The target is a YokE-like PH domain-containing protein from Bacillaceae.

Target sequence: MELERHQYVKFRREMDPINLEQKHIEDVCYVSLYEDKIVTEEQEYKIHQVFDLSYRMLSEEYGFFYLHTSKGVMTLNVKDEPIEFIKKFREVEQK

Starting antibody Fv, with heavy (HC) and light (LC) chains each numbered sequentially: VH: QVQLQQSGAELVRPGTSVKMSCKAAGYTDIVLLIGWIKQRPGHGLEWIGDIANFLDIINYNEKFKVKATLTADTSSVTAYMQLSSLTSEDSAIYYCTRERDFEHVYWGQGTLVTVSA VL: DIVMTQSPSSLAMSVGQKVTLSCKSSQSLLDKYNKLNFFAWYQQKPGQSPKMLVYFVSKRASGVPDRFIGSGSGTDFTLTISSVQAEDLADYFCQQISPFTETFGAGTKLELK

Predicted structure:
């Protein structure tokens, strides 16, 4: 059922109650590809609502993964290149 | 709404340094990729580099790697650019930019640097 | 290093005319996994900061009028203004983003006759 998944992260800030300073927390999330949909933690997209996928790395460890949807560009923060996810999407798109 | 507020204009002597700031006031996004752009009158736009400090991201245009130093505070709300060994060729407007995603790129109002003997 | 070459350097037009601005990259901006180029057009009016008009080659940024039409792929990109308005007097810059670097064109100055 799930054809592929890719890890992304969501950042949030918390006040450190001991040192009274901001700290940054990474929440690990997954974007999942199915024959008929792409599912994130926030939203589900029907496959025909996603026109393309693209990405760019900002460093060795962080980048942006873009979902080009009927409602605009959704950006996910990734720690590595989503190459296998894109390859699988392109295979589903051809059907 | 995210606003980029840049520090005020600088009138400086050749051979000195100047440090300018770019504060990203507004909403809670943590990943703040702050870019820096130079614009001289009659010259286009030149990308200097970008920084996202809490992710240990700093990229420089090779042309500016010695001239410019990018830093940010620990919260990554304020980014700084220092220009060293100033010459008249460093007289320009310097913009900071913030990219949240490729569609939403915000520009500061610019900091005018004038290097005068 | 990627060089972005804009043409013409300046152009004088009357209100209502169609304008086509060109931007050419020294090498293809396509890669194996990204079908859309990281390519944008900016407008800068006198005394103002640059404003994005178009991103991903052809997508209009929020609030940008329909008369601004971006197109192209690989090395050749255009910005078309289908019917120039008085408020379109500005400098126009193309931008590419490649891994760890960005490059702008030298700009095209649009003037009214």
């Amino acid at each position: 059922m799930e054809l592929e998944r890719h890890q992304y992260v969501k950042f949030r800030r918390e006040m450190d109650p001991i040192n009274l300073e901001q700290k940054h927390i990474e929440d690990v999330c997954y974007v999942s590809l199915y024959e008929d949909k792409i599912v994130t933690e926030e939203q589900e997209y029907k496959i025909h609502q996603v026109f393309d996928l693209s990405y760019r790395m900002l460093s060795e460890e962080y980048g942006f993964f873009y979902l080009h949807t009927s409602k605009g560009v959704m950006t996910l923060n990734v720690k590595d290149e989503p190459i296998e996810f894109i390859k699988k999407f392109r295979e589903v798109e051809q059907k | 709404q995210v606003q980029l507020q840049q520090s005020g204009a600088e009138l400086v002597r050749p051979g000195t340094s100047v440090k300018m700031s770019c504060k990203a006031a507004g909403y809670t996004d943590i990943v703040l990729l702050i870019g820096w752009i130079k614009q001289r009158p009659g010259h286009g736009l030149e990308w200097i580099g970008d920084i996202a400090n809490f992710l240990d991201i700093i990229n420089y245009n090779e042309k500016f790697k010695v001239k410019a130093t990018l830093t940010a505070d620990t919260s990554s709300v304020t980014a700084y650019m220092q220009l060293s060994s100033l010459t008249s060729e460093d007289s320009a407007i310097y913009y900071c930019t913030r990219e949240r995603d490729f569609e939403h790129v915000y520009w500061g109002q610019g900091t005018l640097v004038t290097v005068s003997a | 290093d990627i060089v972005m070459t804009q043409s013409p350097s300046s152009l004088a037009m009357s209100v209502g005319q169609k304008v086509t601005l060109s931007c050419k990259s020294s090498q293809s901006l396509l890669d194996k996994y990204n079908k859309l180029n990281f390519f944008a057009w900016y407008q800068q009016k006198p005394g103002q900061s640059p404003k994005m008009l178009v991103y991903f080659v052809s997508k209009r940024a929020s609030g940008v009028p329909d008369r601004f039409i971006g197109s192209g792929s690989g090395t050749d990109f255009t910005l078309t203004i289908s019917s120039v308005q008085a408020e379109d007097l500005a400098d126009y810059f193309c931008q590419q983003i490649s891994p760890f670097t960005e490059t702008f064109g030298a700009g095209t100055k649009l003037e009214l006759k």

Every structure and effect described here is computed, with predicted interfaces compared against one another and nothing measured.

## Round 1

Q: In CDR-H1, HC I30 packs against the target's F11, R12, R13 and H24. In CDR-L1, LC N34 contacts target S54 and hydrogen-bonds to the Y55 backbone. What does HC I30->D / LC N34->Q do?

A: Predicted affinity increases, making this the running best. HC D30 has no steady contact, but LC Q34 keeps the backbone bond, and HC R100 gains one to target T75. That new bond may help offset the lost packing.

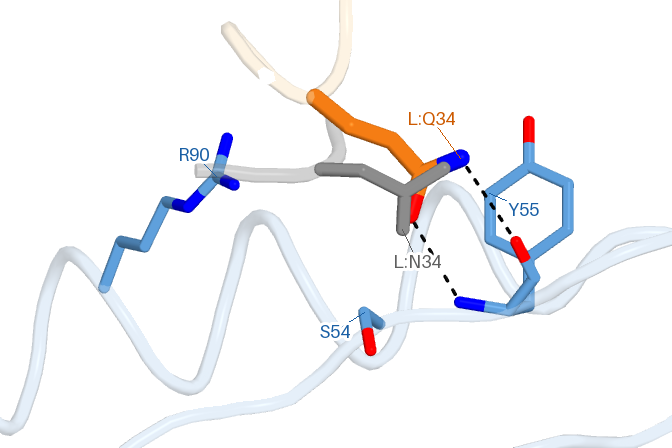
LC N34->Q beside target S54, Y55 and R90, with the old side chain gray, the new one orange and the target blue. Only one of the repeated predictions is pictured each time, with dashes for its possible hydrogen bonds; only those that persist from model to model count as bonds in the text.

## Round 2

Q: In CDR-H2, HC F54 touches target H24, and HC L55 touches F11 and Y62. LC Y33, in CDR-L1, contacts target Y55, I83 and R90. What about HC F54->L / HC L55->F / LC Y33->D?

A: This is a predicted gain, and all three mutations carry forward. HC L54 adds target F11, while HC F55 extends to L58, G63, F64 and N77. LC D33 keeps only its backbone bond to target R90. Broader hydrophobic packing, or an acid near that arginine, could be responsible.

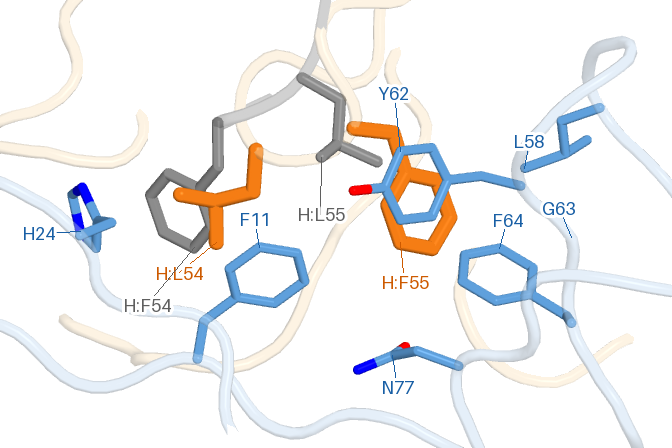
HC F54->L / HC L55->F among target F11, H24, Y62 and F64.

## Round 3

Q: HC L54 rests on target F11 and H24, and LC D33 bonds through its backbone to R90. How does HC L54->I / LC D33->I fare?

A: Predicted affinity is lower, so the round 2 design stays. HC I54 keeps the same partners, but LC I33 trades target R90 for I83. HC F55 also loses packing, perhaps because its beta-branched neighbor alters the loop.

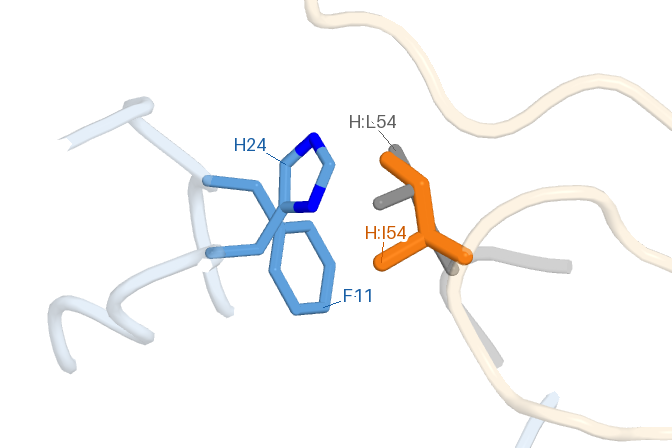
HC L54->I beside target F11 and H24.

## Round 4

Q: HC D29 (CDR-H1) forms a salt bridge with target R13, HC R100 (CDR-H3) hydrogen-bonds to T75 and N77, and LC I97 (CDR-L3) packs against R56. What follows from HC D29->N / HC R100->K / LC I97->V?

A: A large predicted loss follows, and the mutations are dropped. LC V97 still meets target R56, but HC N29 offers R13 only a neutral hydrogen bond and HC K100 only grazes T75. Lysine preserves charge but probably cannot reproduce arginine's bonding geometry.

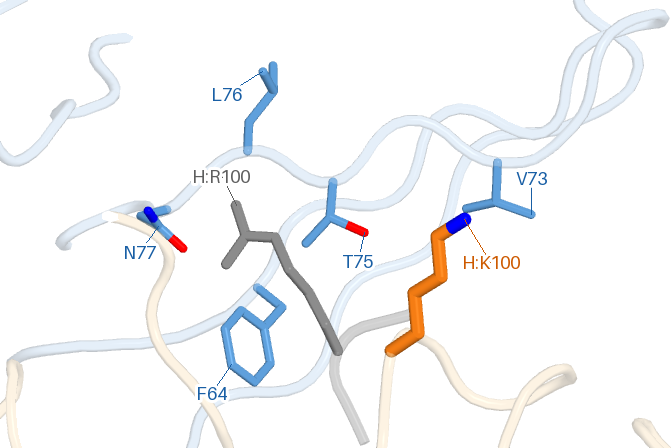
HC R100->K near target V73, T75 and N77.

## Round 5

Q: In CDR-H1, HC Y27 hydrogen-bonds to target R13, HC V31 packs against F11, F64 and N77, and HC L33 touches L58. What does HC Y27->R / HC V31->I / HC L33->M bring?

A: Predicted affinity decreases sharply, leaving the running best unchanged. HC M33 gains target R56 and F64, but HC I31 loses F64 and HC R27 makes no lasting contact. The HC D29 salt bridge disappears too, possibly because the added positive charge disfavors target R13.

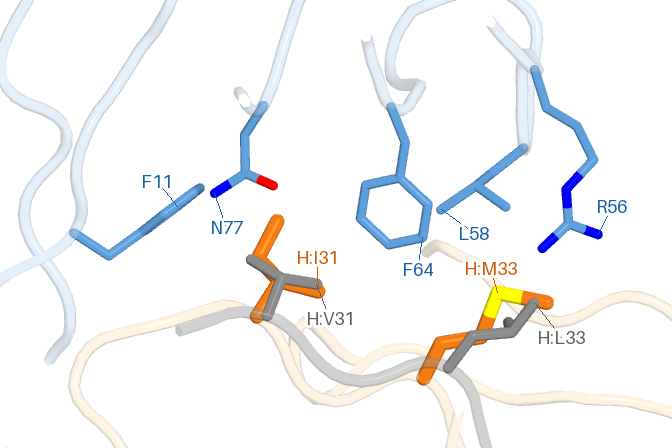
HC V31->I / HC L33->M among target F11, R56, L58 and F64.

## Round 6

Q: HC Y27 and D29 hold target R13, HC E103 (CDR-H3) touches V73, and LC I97 touches R56. How does HC Y27->L / HC D29->V / HC E103->Q / LC I97->L compare?

A: The set is expected to hurt and is discarded. HC V29 only brushes target R13, and the other new residues lack steady contacts. Replacing an arginine's polar partners with hydrocarbon is a plausible cost.

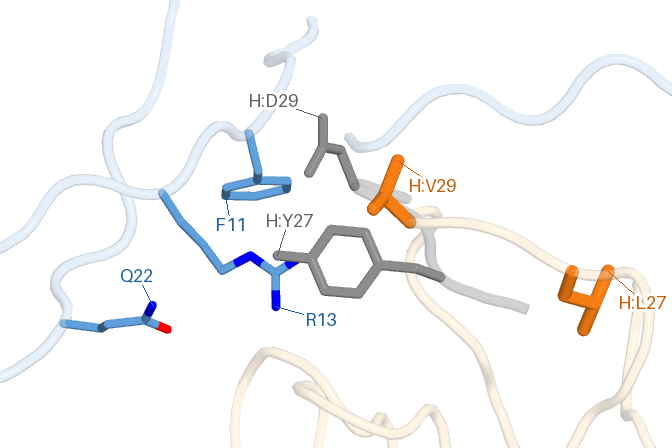
HC Y27->L / HC D29->V near target F11 and R13.

## Round 7

Q: In CDR-L1, LC Q34 hydrogen-bonds with target Y55 and R90, while LC F38 lightly touches Y55 and R56. What happens with LC Q34->L / LC F38->M?

A: Predicted affinity is much lower, and neither is kept. LC L34 packs against target Y55 and I86 without those bonds, and LC M38 only skims Y55. The target's backbone here probably needs a polar partner, which leucine's side chain cannot be.

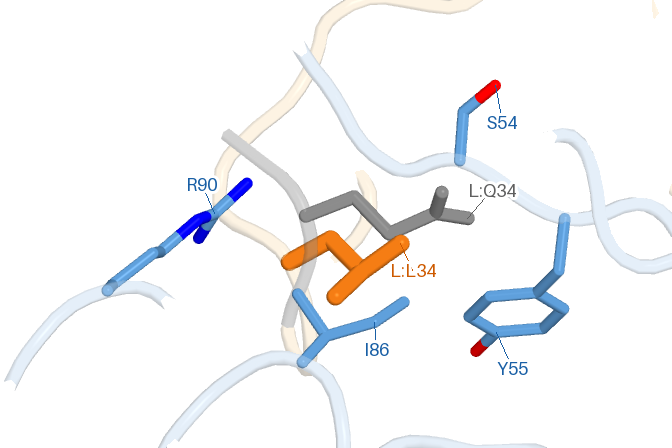
LC Q34->L among target S54, Y55, I86 and R90.

## Round 8

Q: HC V31 sits against target F11, F64 and N77, and HC I57 (CDR-H2) against L58 and S59. LC L36 (CDR-L1) grazes target S54, as LC F38 does Y55 and R56. What about HC V31->T / HC I57->L / LC L36->T / LC F38->V?

A: This is a large predicted loss and is set aside. The complex cannot be modelled with confidence, so there are no reliable contacts to explain it.

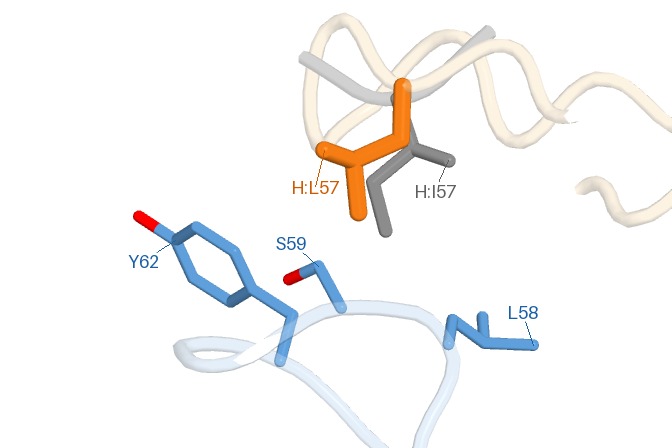
HC I57->L with target L58, S59 and Y62.

## Round 9

Q: HC D29 pairs with target R13, HC F55 covers the patch around F11 and Y62, HC R100 bonds to T75 and N77, and HC F102 (CDR-H3) packs against Y66. What does HC D29->E / HC F55->L / HC R100->D / HC F102->G do?

A: Predicted affinity decreases, so the running best stands. HC E29 meets target R12 instead of R13, suggesting that length matters as well as charge. HC L55 keeps only target F11 and Y62, HC D100 only a backbone bond to T75, and HC G102 scarcely reaches Y66. The cost cannot be assigned to one mutation.

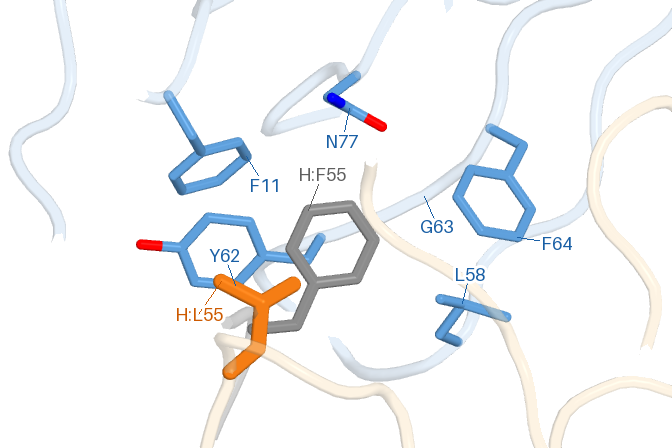
HC F55->L among target F11, L58, Y62 and F64.

## Round 10

Q: The LC D33 backbone bonds to target R90, and LC I97 lies against R56. How does LC D33->V / LC I97->H fare?

A: The pair is a predicted loss and is not retained. LC V33 exchanges target R90 for I83, and LC H97 loses R56. As in round 3, packing against I83 seems a poor substitute for having aspartate here.

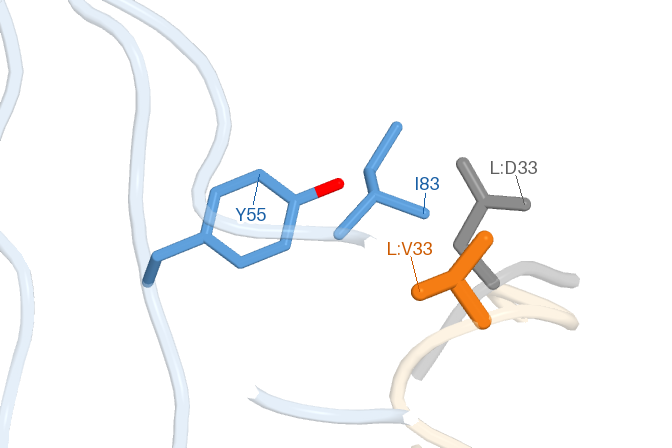
LC D33->V near target Y55 and I83.

## Round 11

Q: HC D29 and HC E99 (CDR-H3) form salt bridges with target R13 and R56, respectively. HC I57 touches target L58 and S59, and LC E102 (CDR-L3) grazes R56. What comes of HC D29->Q / HC I57->Y / HC E99->Q / LC E102->W?

A: Predicted affinity falls steeply, and the set is dropped. HC Q29 moves to target R12, HC Y57 keeps only L58, and HC Q99 and LC W102 hardly meet R56. Removing acids that face arginines is the likeliest reason.

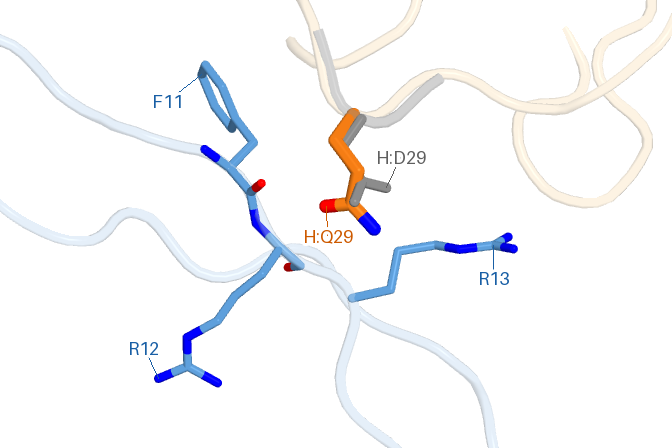
HC D29->Q near target F11, R12 and R13.

## Round 12

Q: HC Y27 packs against and hydrogen-bonds to target R13, and HC F102 rests on Y66. What does HC Y27->Q / HC F102->Y do?

A: Predicted affinity is about the same, and the running best stays. HC Q27 loses target R13, while HC Y102 preserves the aromatic contact with Y66. Unless the effects cancel, HC Y27 contributes little and the added hydroxyl is tolerated.

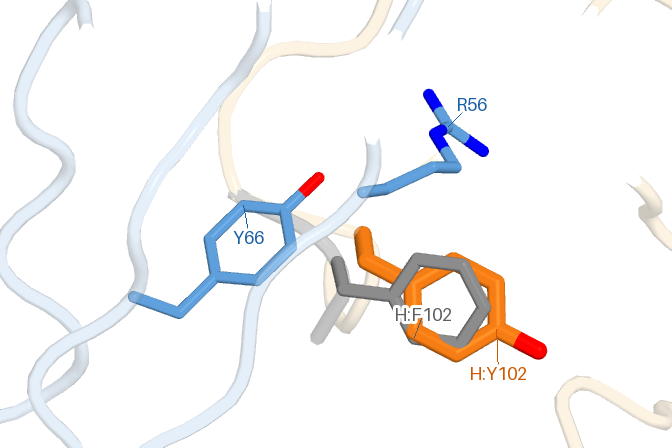
HC F102->Y near target R56 and Y66.

## Round 13

Q: HC N59 (CDR-H2) hydrogen-bonds to the target's L58 backbone, HC F102 touches Y66, and LC L36 brushes S54. What about HC N59->A / HC F102->L / LC L36->R?

A: These are expected to hurt greatly and are left behind. HC L102 still meets target Y66, but HC A59 loses the backbone bond. LC R36 gains a salt bridge to target D52 while approaching R90, whose repulsion may cancel the benefit.

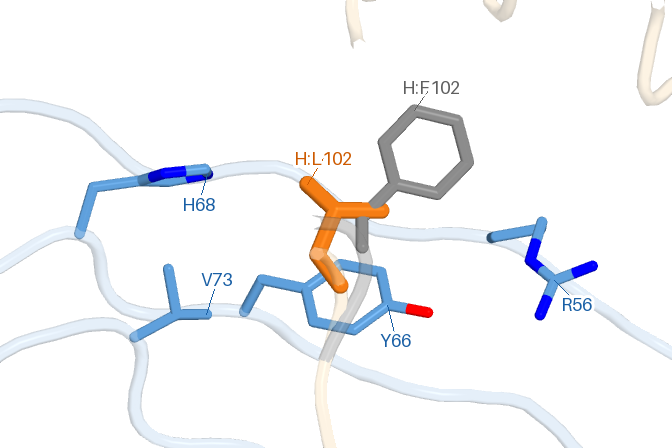
HC F102->L among target R56, Y66, H68 and V73.

## Round 14

Q: HC Y27 contacts target R13, LC D33 contacts R90, and LC P99 (CDR-L3) skims M57. How does HC Y27->L / LC D33->R / LC P99->D compare?

A: Predicted affinity is far lower, so nothing carries forward. LC R33 leaves target R90 for I83 and a salt bridge with E81, while HC L27 and LC D99 make no steady contact. The new bridge apparently cannot offset the bonds lost from HC D29 to target R13 and from HC R100 to T75.

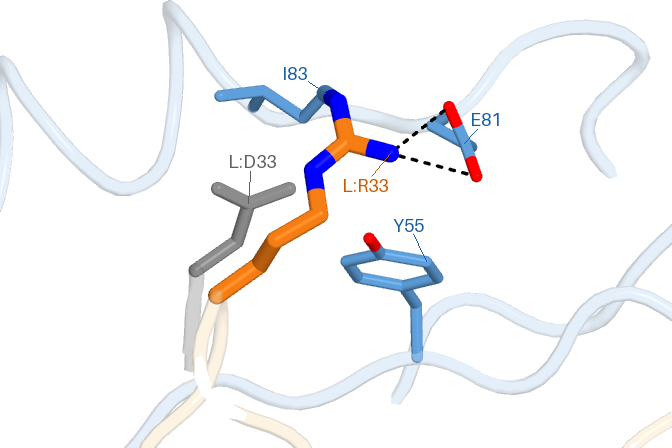
LC D33->R near target Y55, E81 and I83.

## Round 15

Q: HC V31 nestles against target F11, F64 and N77, HC R100 bonds to T75 and N77, and LC D33 to R90. What follows from HC V31->Q / HC R100->K / LC D33->Y?

A: The result is a large predicted loss, and the running best holds. LC Y33 keeps target R90 and adds I83, but HC Q31 loses its packing and HC K100 again only grazes T75. Glutamine is probably too long and polar for valine's hydrophobic site.

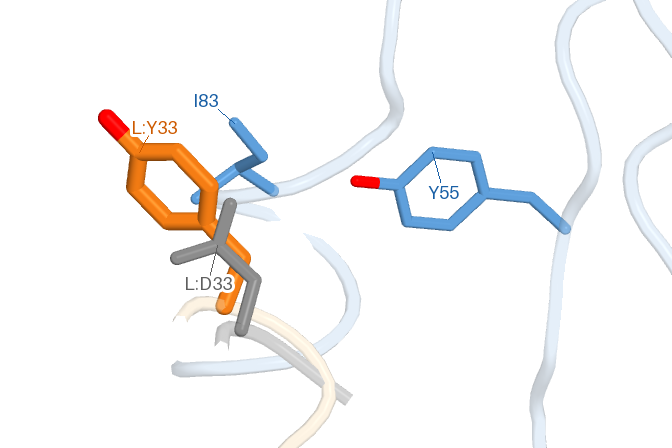
LC D33->Y near target Y55 and I83.

## Round 16

Q: HC F55 spans the patch around target F11 and Y62, HC N59 bonds to the L58 backbone, and LC F100 (CDR-L3) packs against L58 and S59. What does HC F55->S / HC N59->E / LC F100->Y bring?

A: Predicted affinity decreases greatly, and the set is discarded. The binder shifts, with LC Y100 adding target E60, HC S55 only brushing H24 and HC E59 losing the backbone bond. Serine likely cannot fill the hydrophobic patch, and glutamate lacks asparagine's hydrogen-bond donor.

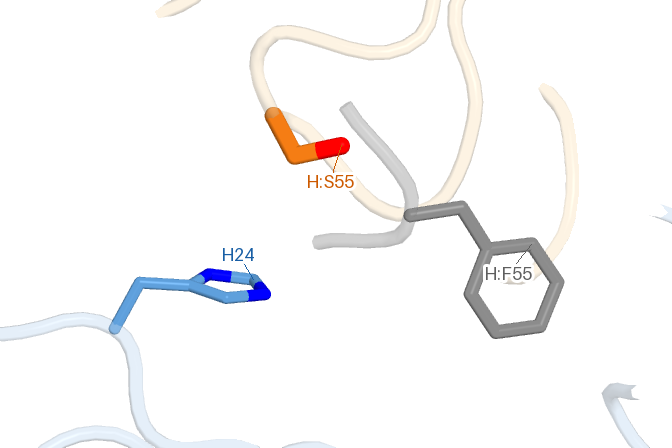
HC F55->S near target H24, with the old binder laid onto the new pose.

## Round 17

Q: HC F55 covers the patch around target F11 and Y62, and HC E99 pairs with R56. LC K35 (CDR-L1) has no steady contact, and LC K59 (CDR-L2) grazes target D52. How does HC F55->L / HC E99->D / LC K35->G / LC K59->R fare?

A: Predicted affinity is higher, making this the running best. HC L55 keeps just target F11 and Y62, HC D99 preserves the R56 salt bridge, and LC R59 forms one with D52. LC G35 lies lightly against target R90, removing a nearby positive charge. Better charge matching may explain the gain, and phenylalanine appears dispensable at HC 55.

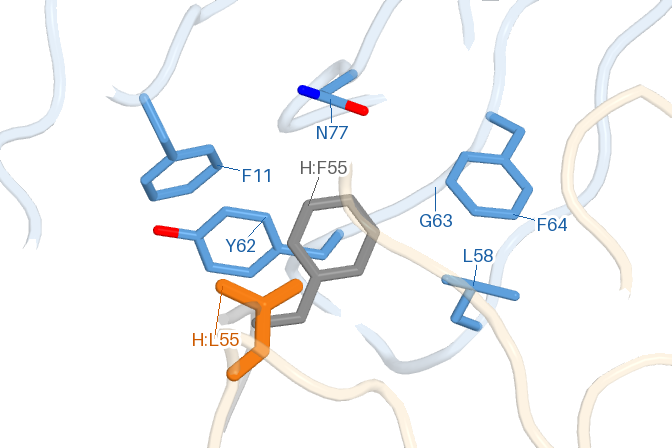
HC F55->L among target F11, L58, Y62 and F64.

## What the target wants

The round 17 design is the best overall, with a confidently modelled interface and much higher predicted affinity than the start. Its net mutations are HC I30->D / HC F54->L / HC E99->D / LC Y33->D / LC N34->Q / LC K35->G / LC K59->R.

Final sequence: VH: QVQLQQSGAELVRPGTSVKMSCKAAGYTDDVLLIGWIKQRPGHGLEWIGDIANLLDIINYNEKFKVKATLTADTSSVTAYMQLSSLTSEDSAIYYCTRDRDFEHVYWGQGTLVTVSA VL: DIVMTQSPSSLAMSVGQKVTLSCKSSQSLLDKDQGLNFFAWYQQKPGQSPKMLVYFVSRRASGVPDRFIGSGSGTDFTLTISSVQAEDLADYFCQQISPFTETFGAGTKLELK

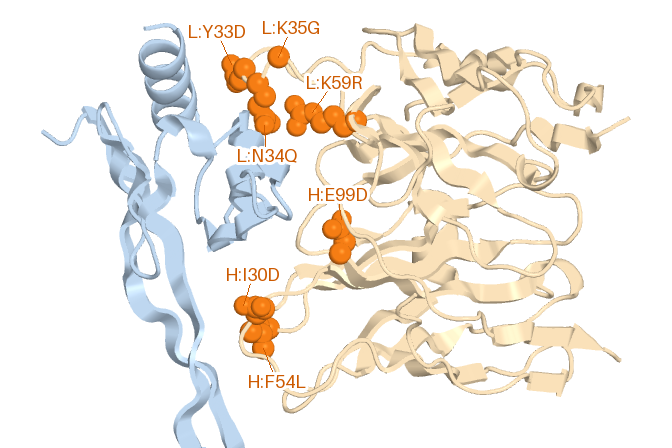
The final complex, with the target pale blue, the binder pale orange and side chains that differ from the start as orange spheres.

Because mutations always come in groups, individual preferences are inferred. The predictions favor matched charges: aspartate at HC 29 for target R13, an acid at HC 99 supported by LC E102 for target R56, and arginine at LC 59 for target D52. Near target R90 they favor LC D33 and G35.

The target's hydrophobic surface around F11, L58, Y62 and F64 suits HC V31, L54 and I57, with leucine or phenylalanine at HC 55. Target Y66 accepts either phenylalanine or tyrosine at HC 102, and LC I97 and F100 pack along target R56 to S59. Exposed target backbone calls for hydrogen-bond partners: LC Q34 at Y55, HC N59 at L58 and HC R100 at T75.

The predictions argue against neutralizing the acids that face arginines, adding positive charge near target R13 or R90, putting polar side chains at HC 31 or 55, and trading backbone hydrogen bonds for packing. Even conservative swaps, such as HC D29->E or HC R100->K, lose the modelled bonds that help hold this interface together.